# Fitting an antibody Fv to a VbhA antitoxin domain

How can a binder cover a surface that mixes nonpolar patches with charged and polar groups? Burying the nonpolar parts is usually favorable, but each polar group that loses its water needs a new partner. This site on the Antitoxin VbhA domain-containing protein poses that problem: its helices and a short loop display alanines and aromatic rings among amides, arginines and a glutamate.

All structures and binding outcomes described here are computed predictions, and none comes from an assay.

Target sequence: MNVHSRRPDRSPEAIEKRRKAVEQARAANIRQGYVHDPVLEAANARYVAGDITTEEFREEMLARFKRA

Starting Fv: VH: EVQLVESGGGLVQPGGSLRLSCAASGFTFSSYSMNWVRQAPGKGLEWVGEILSKVNGGTTHYAESVKGRFTISRDDSKNSLYLQMNSLKTEDTAVYYCARNDLKGSSSSDSDYPMNPWGQGTTVTVSS VL: DIVMTQTPLSLSVTPGQPASISCKSSQSLQDYLRTNLLNWVLQKPGQSPQRLIYEASNRFSGVPDRFSGSGSGTDFTLKISRVEAEDVGVYYCMQLLSLPTFGQGTKLEIK

This is the structural model for those sequences.
């Protein structure tokens, strides 16, 4: 069993904590001229729901950046 | 050739008003949040406030020291940023800079430019 | 409000010697992706501020490689490996996680 691949906590408390973290970062990005990015926001939604870990999220964004 | 040029500074008595302007060129002004930052004589930098781009709501936020007295606005058709300063106090004496926010973690051409995204400043003196 | 504290407030350095400036924040500057939202800014005498470092450790284009930034969370450092006469000025750290705030500044002089 691989402890590093455990799925994120899906309790209402954990989901709300992740939602607040995403909202904080979006506000900071909006100050930096963030333009709505559907790919990023879809990944944010999956992160909030507990469908992906922080590490998986970072990997997805890095793979996207490499292809560009 | 990003340029920000502040104007409108001057000498004003306590309780007076003054309106600063910042003319922008060399970038898509409407896409950026803009800031006012000030520096009192012999002191450090102090963030005054911001106005977000229209697409991000065009909202403003202010440092507590100026809240209720200063109003930031923008006119994207004129590539211009404004600071209306009312009920001025001697502690508002400073050089006022307009500044464009750099993009967060960006590899964009704007973040790679050698150009400084700050203006040259305009001096406001509040004195009896 | 995130308070930024710089040390030292003044630094006098012999040309060619290293310099190090500390910046501490009242709370973590990491976002949910562990990006550190801290910049360094230099104001040379008689000039407008100019950008140096973004996201704690990345130099802006045109910034000499003798400048380096490091640190994470609440503790950050700007280093100059070999101070030159043109490096004189006041260095500020600045957080971008919330409404922006600056450190008090560190004045670098040549002795």
């Amino acid at each position: 069993m691989n402890v590093h691949s455990r799925r994120p906590d899906r309790s209402p408390e954990a989901i709300e904590k992740r939602r607040k973290a995403v909202e904080q970062a979006r506000a900071a990005n909006i100050r930096q001229g963030y333009v709505h990015d559907p790919v990023l926001e879809a990944a944010n939604a999956r992160y909030v729901a507990g469908d992906i870990t922080t590490e998986e999220f970072r990997e997805e964004m890095l793979a996207r950046f490499k292809r560009a | 050739e990003v340029q920000l040029v502040e104007s409108g500074g001057g000498l004003v008595q306590p309780g007076g008003s003054l309106r600063l302007s910042c003319a922008a060129s060399g970038f898509t002004f409407s896409s950026y949040s803009m800031n006012w930052v000030r520096q009192a004589p012999g002191k450090g930098l102090e963030w005054v406030g911001e106005i977000l781009s229209k697409v991000n709501g065009g909202t403003t936020h202010y440092a507590e020291s100026v809240k209720g007295r200063f109003t930031i606005s923008r006119d994207d058709s004129k590539n211009s940023l404004y600071l209306q300063m009312n009920s001025l106090k001697t502690e508002d004496t400073a050089v006022y800079y307009c500044a464009r926010n750099d993009l967060k973690g960006s590899s964009s051409s704007d973040s790679d430019y050698p150009m400084n995204p700050w203006g040259q400043g305009t001096t406001v003196t509040v004195s009896s | 409000d995130i308070v930024m504290t710089q040390t030292p407030l003044s630094l006098s350095v012999t040309p060619g010697q290293p310099a190090s400036i500390s910046c501490k924040s009242s709370q973590s500057l990491q976002d949910y992706l562990r990006t550190n939202l801290l910049n360094w800014v230099l104001q040379k005498p008689g000039q407008s501020p100019q950008r140096l470092i973004y996201e704690a450790s990345n130099r802006f284009s045109g910034v000499p490689d003798r400048f380096s930034g490091s640190g994470s969370g609440t503790d950050f450092t700007l280093k100059i490996s070999r101070v030159e006469a043109e490096d004189v000025g006041v260095y500020y750290c600045m957080q971008l996680l919330s409404l922006p705030t600056f450190g008090q500044g560190t004045k670098l002089e040549i002795k």

Binder residues carry H: for the heavy chain or L: for the light chain, while target residues have no prefix. Numbering is sequential along each chain. Each design is compared with its parent, the best design so far.

At the start, the heavy chain gathers around Ile30, Arg31 and Gln32. CDR-L1 reaches from Ala21 across to Phe57 and Arg58, and CDR-L3 meets Gln24.

## 1. L:Arg34Asp

L:Arg34Asp comes out about level with the parent in the prediction and is not kept. The CDR-L1 arginine forms a salt bridge with Glu55 but lies near the positive Arg58. Aspartate pairs with Arg58 instead, while the heavy chain loses contacts with Ile30 and Gln32. Because the target offers both charges here, the reversal may simply trade partners.

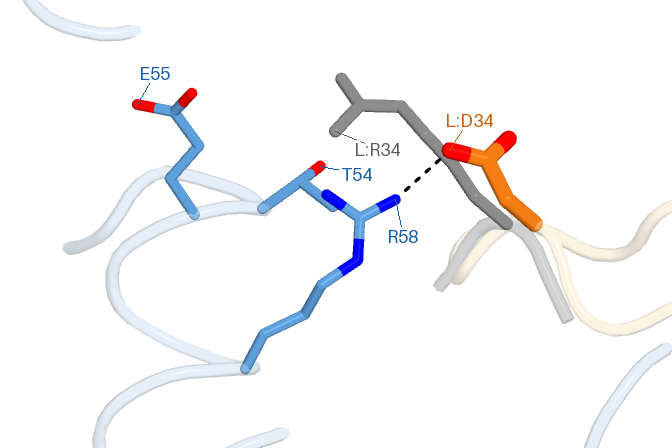
L:Arg34Asp near Glu55 and Arg58, with the old side chain gray, the new one orange and target residues blue. These views use one predicted model apiece and draw its polar contacts as dashes; the description keeps to bonds found in a majority of the models.

## 2. H:Leu103Tyr + H:Lys104Asn

With H:Leu103Tyr + H:Lys104Asn, the Fv is about as likely to bind as before, by the model, so the parent stays. In CDR-H3, the leucine rests against Gln32 and the lysine only grazes Asn29 and Gln32. Both replacements make backbone hydrogen bonds with Gln32, and the tyrosine lies against Gly33 and Tyr34. The contacts do not explain why these additions bring no gain.

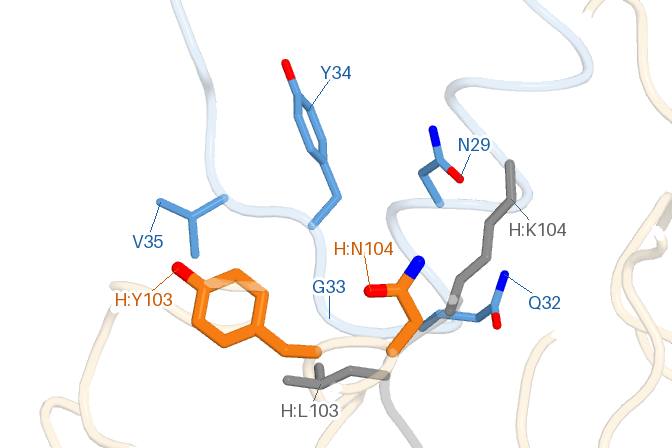
H:Leu103Tyr + H:Lys104Asn beside Asn29, Gln32, Gly33 and Tyr34.

## 3. H:Asn101Gly

H:Asn101Gly underperforms badly in silico and is dropped. The CDR-H3 asparagine hydrogen-bonds to the backbone of Arg31 and touches Gln32, whereas the glycine design cannot be placed reliably on the target. Removing the side chain probably costs that bond and may also loosen the loop.

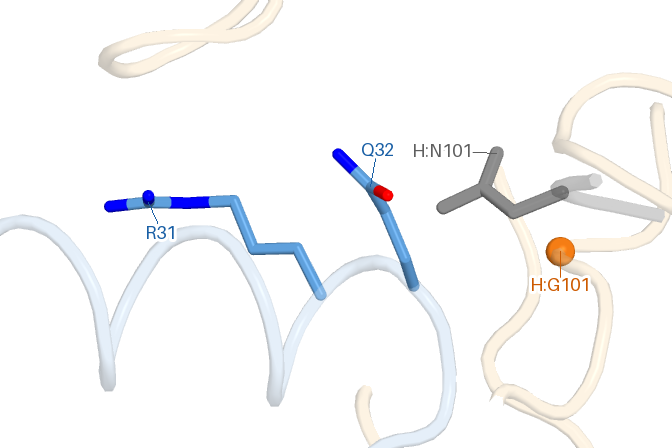
H:Asn101Gly beside Arg31 and Gln32.

## 4. H:Asp102Asn + H:Gly105Phe

H:Asp102Asn + H:Gly105Phe comes out ahead in the prediction and becomes the parent. Residue H:102 skims the target in either form. H:Gly105 has no stable contact, but phenylalanine settles against Asn29, Tyr34 and Phe65. The backbones of H:Phe105 and H:Lys104 now bond with that of Gln32, and H:Val55 reaches Val35, although H:Ser33 and H:Asn101 each give up a contact.

Burial of the new ring is a plausible cause, but neither mutation is tested alone, so the credit belongs to the pair.

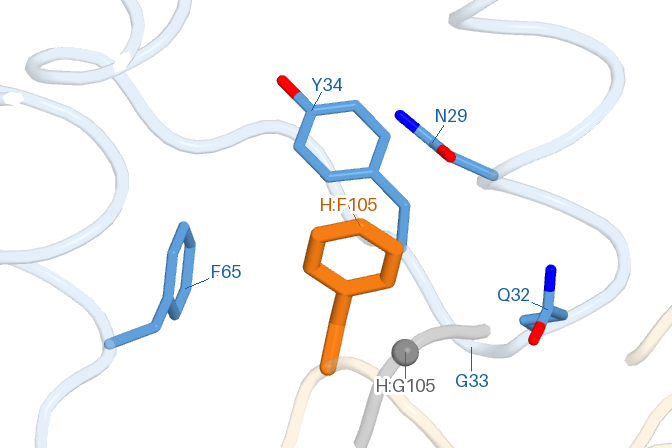
H:Gly105Phe among Asn29, Gln32, Tyr34 and Phe65, with the old binder laid onto the new pose.

## 5. H:Lys104His

H:Lys104His makes the Fv less likely to bind, by the model, and lysine stays. Lysine lies along Gln32, bonded backbone to backbone. Histidine still touches Gln32 and gains a hydrogen bond to Asn29, but both H:104 and H:Phe105 lose their backbone bonds to Gln32, and H:Phe105 leaves Tyr34. The new bond seems to come at the expense of the loop's overall fit.

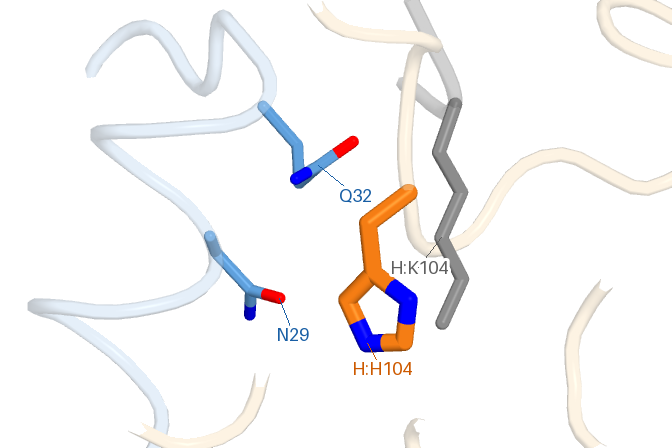
H:Lys104His next to Asn29 and Gln32.

## 6. H:Leu103Tyr

H:Leu103Tyr, now on its own, comes out behind in the prediction and is set aside. The parent's leucine sits against Gly33, while the tyrosine design yields no dependable pose. Design 2 tolerates the same mutation with different neighbors, so the larger ring may be harder to accommodate in a loop that already carries H:Phe105.

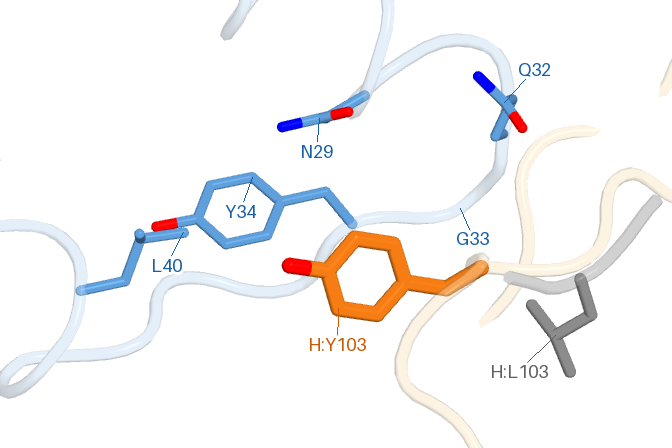
H:Leu103Tyr with Gln32, Gly33, Tyr34 and Leu40.

## 7. H:Glu50Tyr

In silico, H:Glu50Tyr underperforms the parent, which is retained. The CDR-H2 glutamate both lies against Arg31 and forms a salt bridge with it. Tyrosine preserves the packing but has no charge to offer, which likely explains the decline. CDR-H3 also rearranges, its backbone bonding to Gln32 shifting from H:Lys104 and H:Phe105 to H:Leu103.

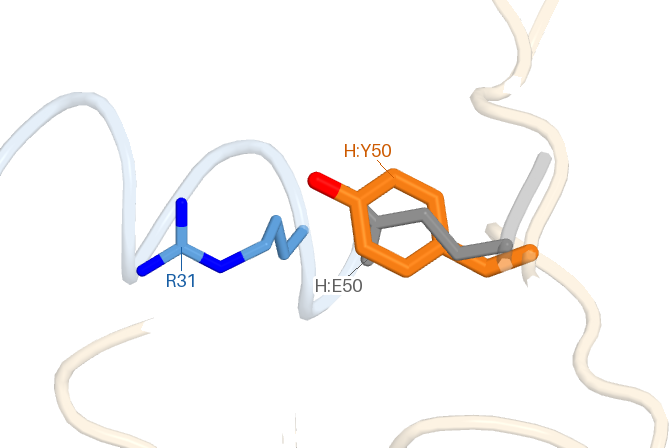
H:Glu50Tyr beside Arg31.

## 8. L:Leu97Phe

L:Leu97Phe comes out far ahead in the prediction and is carried forward. Leucine in this CDR-L3 position touches Gln24. Phenylalanine does too, and its backbone adds a hydrogen bond to that residue. A flat ring may cover the glutamine better than a branched side chain does, though this small change in contacts does not account for so large a gain.

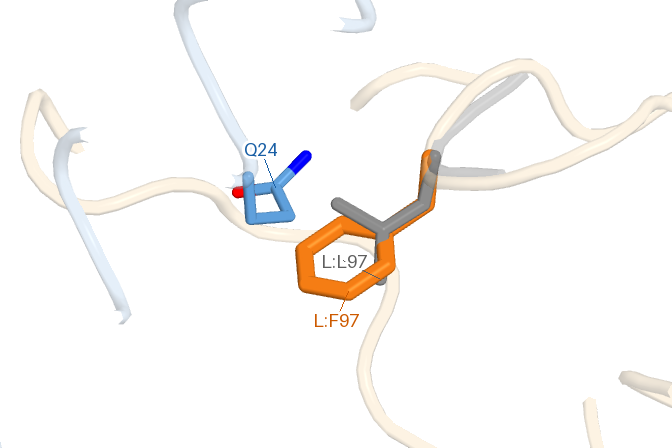
L:Leu97Phe next to Gln24.

## 9. L:Phe97Tyr

L:Phe97Tyr roughly matches the parent in silico, so phenylalanine remains. Tyrosine keeps both the packing and the backbone hydrogen bond with Gln24, and elsewhere L:Leu33 picks up Phe65. The shared aromatic ring appears to be what matters, with the hydroxyl merely tolerated.

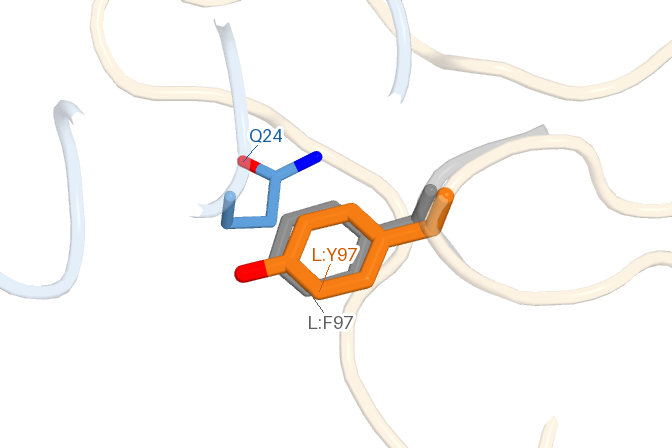
L:Phe97Tyr next to Gln24.

## 10. H:Glu50Lys

With H:Glu50Lys, the Fv is far less likely to bind, by the model, and the mutation is discarded. Glutamate's salt bridge to Arg31 is no longer possible, and no trustworthy pose emerges. Lysine would put a positive charge beside the arginine. Together with design 7, this suggests that removing the attraction is costly and replacing it with repulsion costlier still.

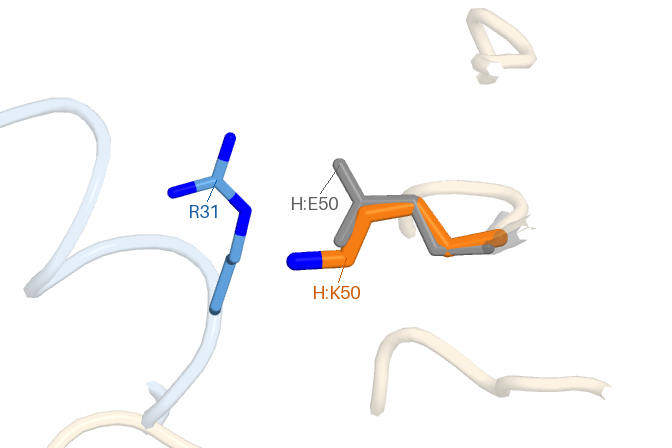
H:Glu50Lys beside Arg31, with the variant laid onto the earlier design's pose.

## 11. H:Leu52Lys

H:Leu52Lys falls far behind in the prediction and is not kept. This CDR-H2 leucine makes a nonpolar contact with Ile30, whereas the placement of the lysine design is uncertain. A charged amine is presumably a poor partner for isoleucine, especially with the positive Arg31 next door.

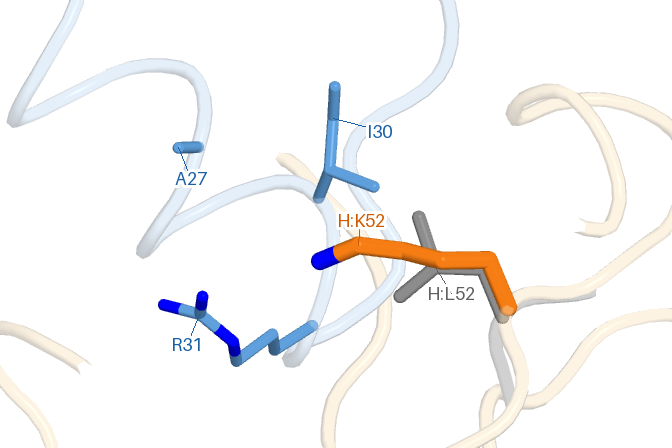
H:Leu52Lys near Ala27, Ile30 and Arg31, with the variant laid onto the earlier design's pose.

## 12. L:Leu37Tyr

L:Leu37Tyr outperforms the parent in silico and takes its place. The CDR-L1 leucine hardly reaches Gln24 and Ala28. The longer tyrosine lies against Ala28 and Asn29 and hydrogen-bonds to Asn29, apparently filling space that leucine leaves open.

Around it, H:Lys104 gains a hydrogen bond to Asn29, L:Asp31 meets Ala25, and the backbone of L:Ser98 bonds to Arg31. L:Phe97 loses its backbone bond to Gln24, which therefore seems dispensable.

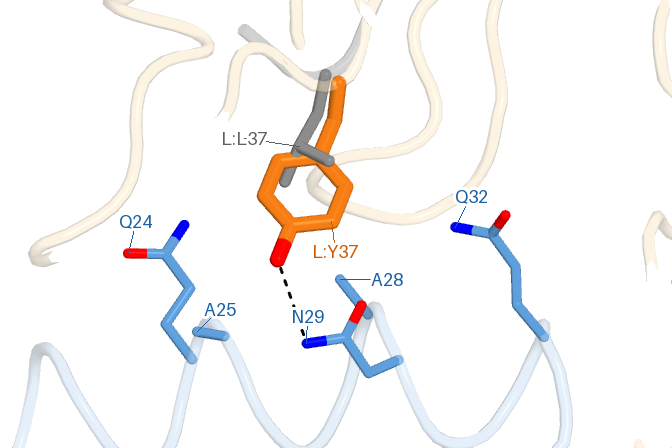
L:Leu37Tyr among Gln24, Ala25, Ala28 and Asn29.

## 13. L:Tyr37Phe

L:Tyr37Phe leaves the Fv about as likely to bind, by the model, and tyrosine is retained. Phenylalanine covers Ala28 and Asn29 as tyrosine does, but lacks the hydrogen bond to Asn29. Deleting only the hydroxyl separates shape from polarity, and the result suggests that the gain in design 12 comes mainly from the ring.

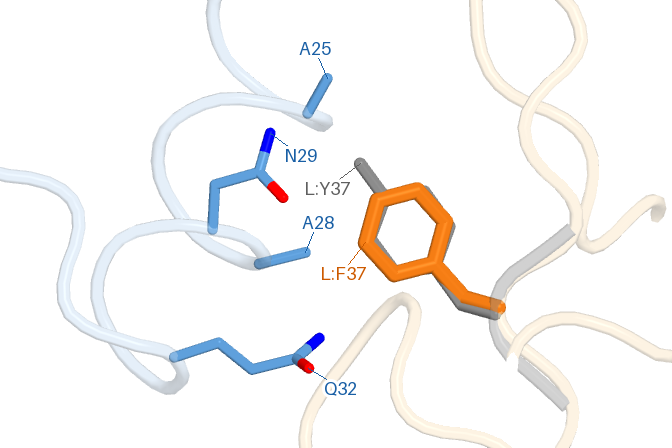
L:Tyr37Phe near Ala25, Ala28, Asn29 and Gln32.

## 14. L:Leu33Phe + L:Tyr37Phe

The pair L:Leu33Phe + L:Tyr37Phe comes out behind in the prediction, leaving the parent unchanged. In CDR-L1, L:Leu33 rests on Phe57 and Arg58, and its backbone bonds to Arg58. Phenylalanine keeps these contacts and adds Met61. L:Phe37 again lacks the bond to Asn29, while L:Phe97 regains its bond to Gln24.

Since L:Tyr37Phe alone is neutral, the loss probably stems from L:Leu33Phe or from the combination. The contacts offer no clear cause.

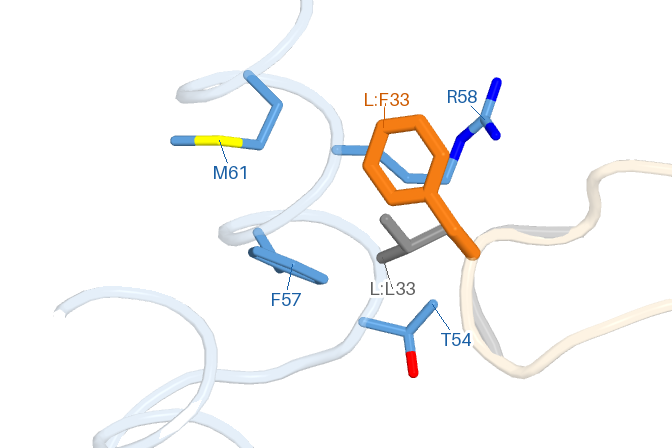
L:Leu33Phe with Thr54, Phe57, Arg58 and Met61.

## 15. L:Leu33Trp

L:Leu33Trp underperforms in silico, so leucine stays. Tryptophan keeps the contact with Phe57 and the backbone bond to Arg58, but exchanges packing against Arg58 for Met61. Both designs with an aromatic residue here reach Met61 and both fare worse, which suggests that this spot suits a smaller, aliphatic side chain.

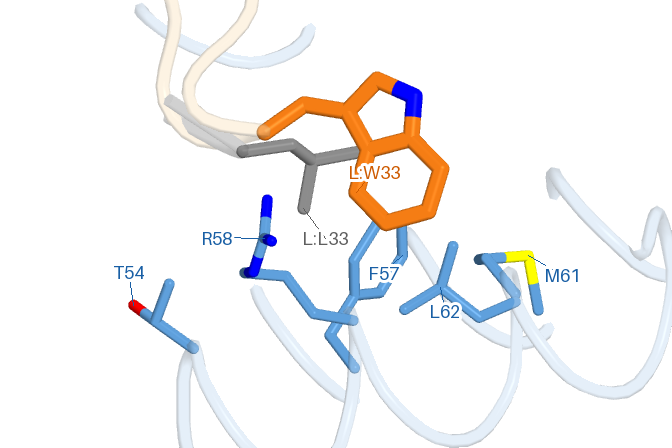
L:Leu33Trp with Phe57, Arg58, Met61 and Leu62.

## 16. L:Tyr32Ile

By the model, L:Tyr32Ile is less likely to bind than the parent, and it is not adopted. The CDR-L1 tyrosine nestles among Ala21, Val22, Ala25, Tyr47 and Phe57 and hydrogen-bonds to Asn44. Of these partners, isoleucine keeps only Tyr47 and Phe57. It gains a backbone bond to Arg58, and CDR-H3 both gains and loses contacts. The shorter side chain probably cannot span the space between the helices, and it has no hydroxyl for Asn44.

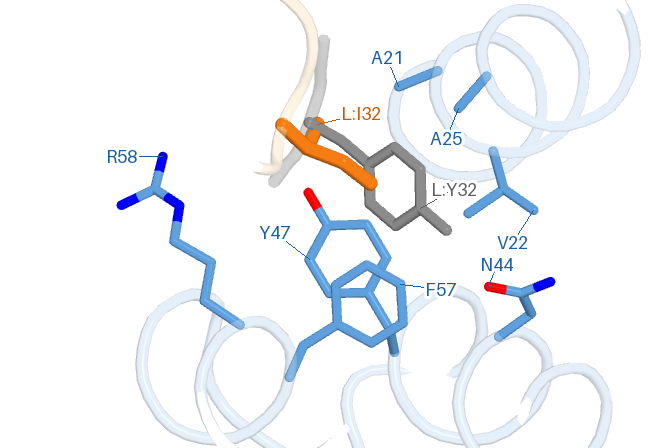
L:Tyr32Ile among Ala21, Val22, Ala25, Asn44, Tyr47 and Phe57.

## What this target wants from a binder

The best of the series is design 12, which carries H:Asp102Asn + H:Gly105Phe + L:Leu37Tyr + L:Leu97Phe. It comes out far ahead of the starting Fv in the prediction, and its interface is modelled with confidence.

Its sequence: VH: EVQLVESGGGLVQPGGSLRLSCAASGFTFSSYSMNWVRQAPGKGLEWVGEILSKVNGGTTHYAESVKGRFTISRDDSKNSLYLQMNSLKTEDTAVYYCARNNLKFSSSSDSDYPMNPWGQGTTVTVSS VL: DIVMTQTPLSLSVTPGQPASISCKSSQSLQDYLRTNYLNWVLQKPGQSPQRLIYEASNRFSGVPDRFSGSGSGTDFTLKISRVEAEDVGVYYCMQLFSLPTFGQGTKLEIK

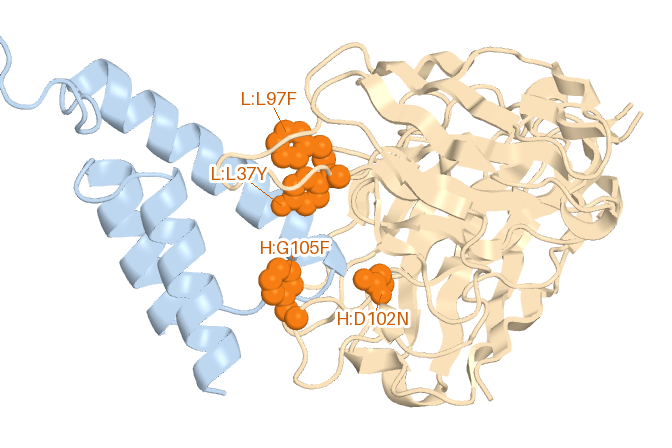
The whole final complex, with the target pale blue, the binder pale orange and side chains that differ from the start as orange spheres.

On the heavy chain, the predictions favor an acid at H:50 to pair with Arg31, a nonpolar leucine at H:52 beside Ile30 and Arg31, and asparagine at H:101 to bond with the Arg31 backbone. They also favor H:Asn102 and H:Phe105 as a pair, with H:Leu103 and H:Lys104 retained between them, so that CDR-H3 follows the target from Gln32 to Tyr34.

On the light chain, they favor tyrosine at L:32 between the helices, leucine at L:33 against Phe57, and either phenylalanine or tyrosine at L:37 and L:97, covering Ala28, Asn29 and Gln24. Arginine and aspartate serve about equally at L:34.

The changes to avoid, by the model, are positive charge at H:50 or H:52, loss of the acid at H:50, glycine at H:101, a shorter side chain at L:32, and rings at L:33 or, once H:Phe105 is present, at H:103 or H:104. Added bulk tends to be favored where it fills an apparent gap, but an extra contact or hydrogen bond does not by itself improve predicted binding.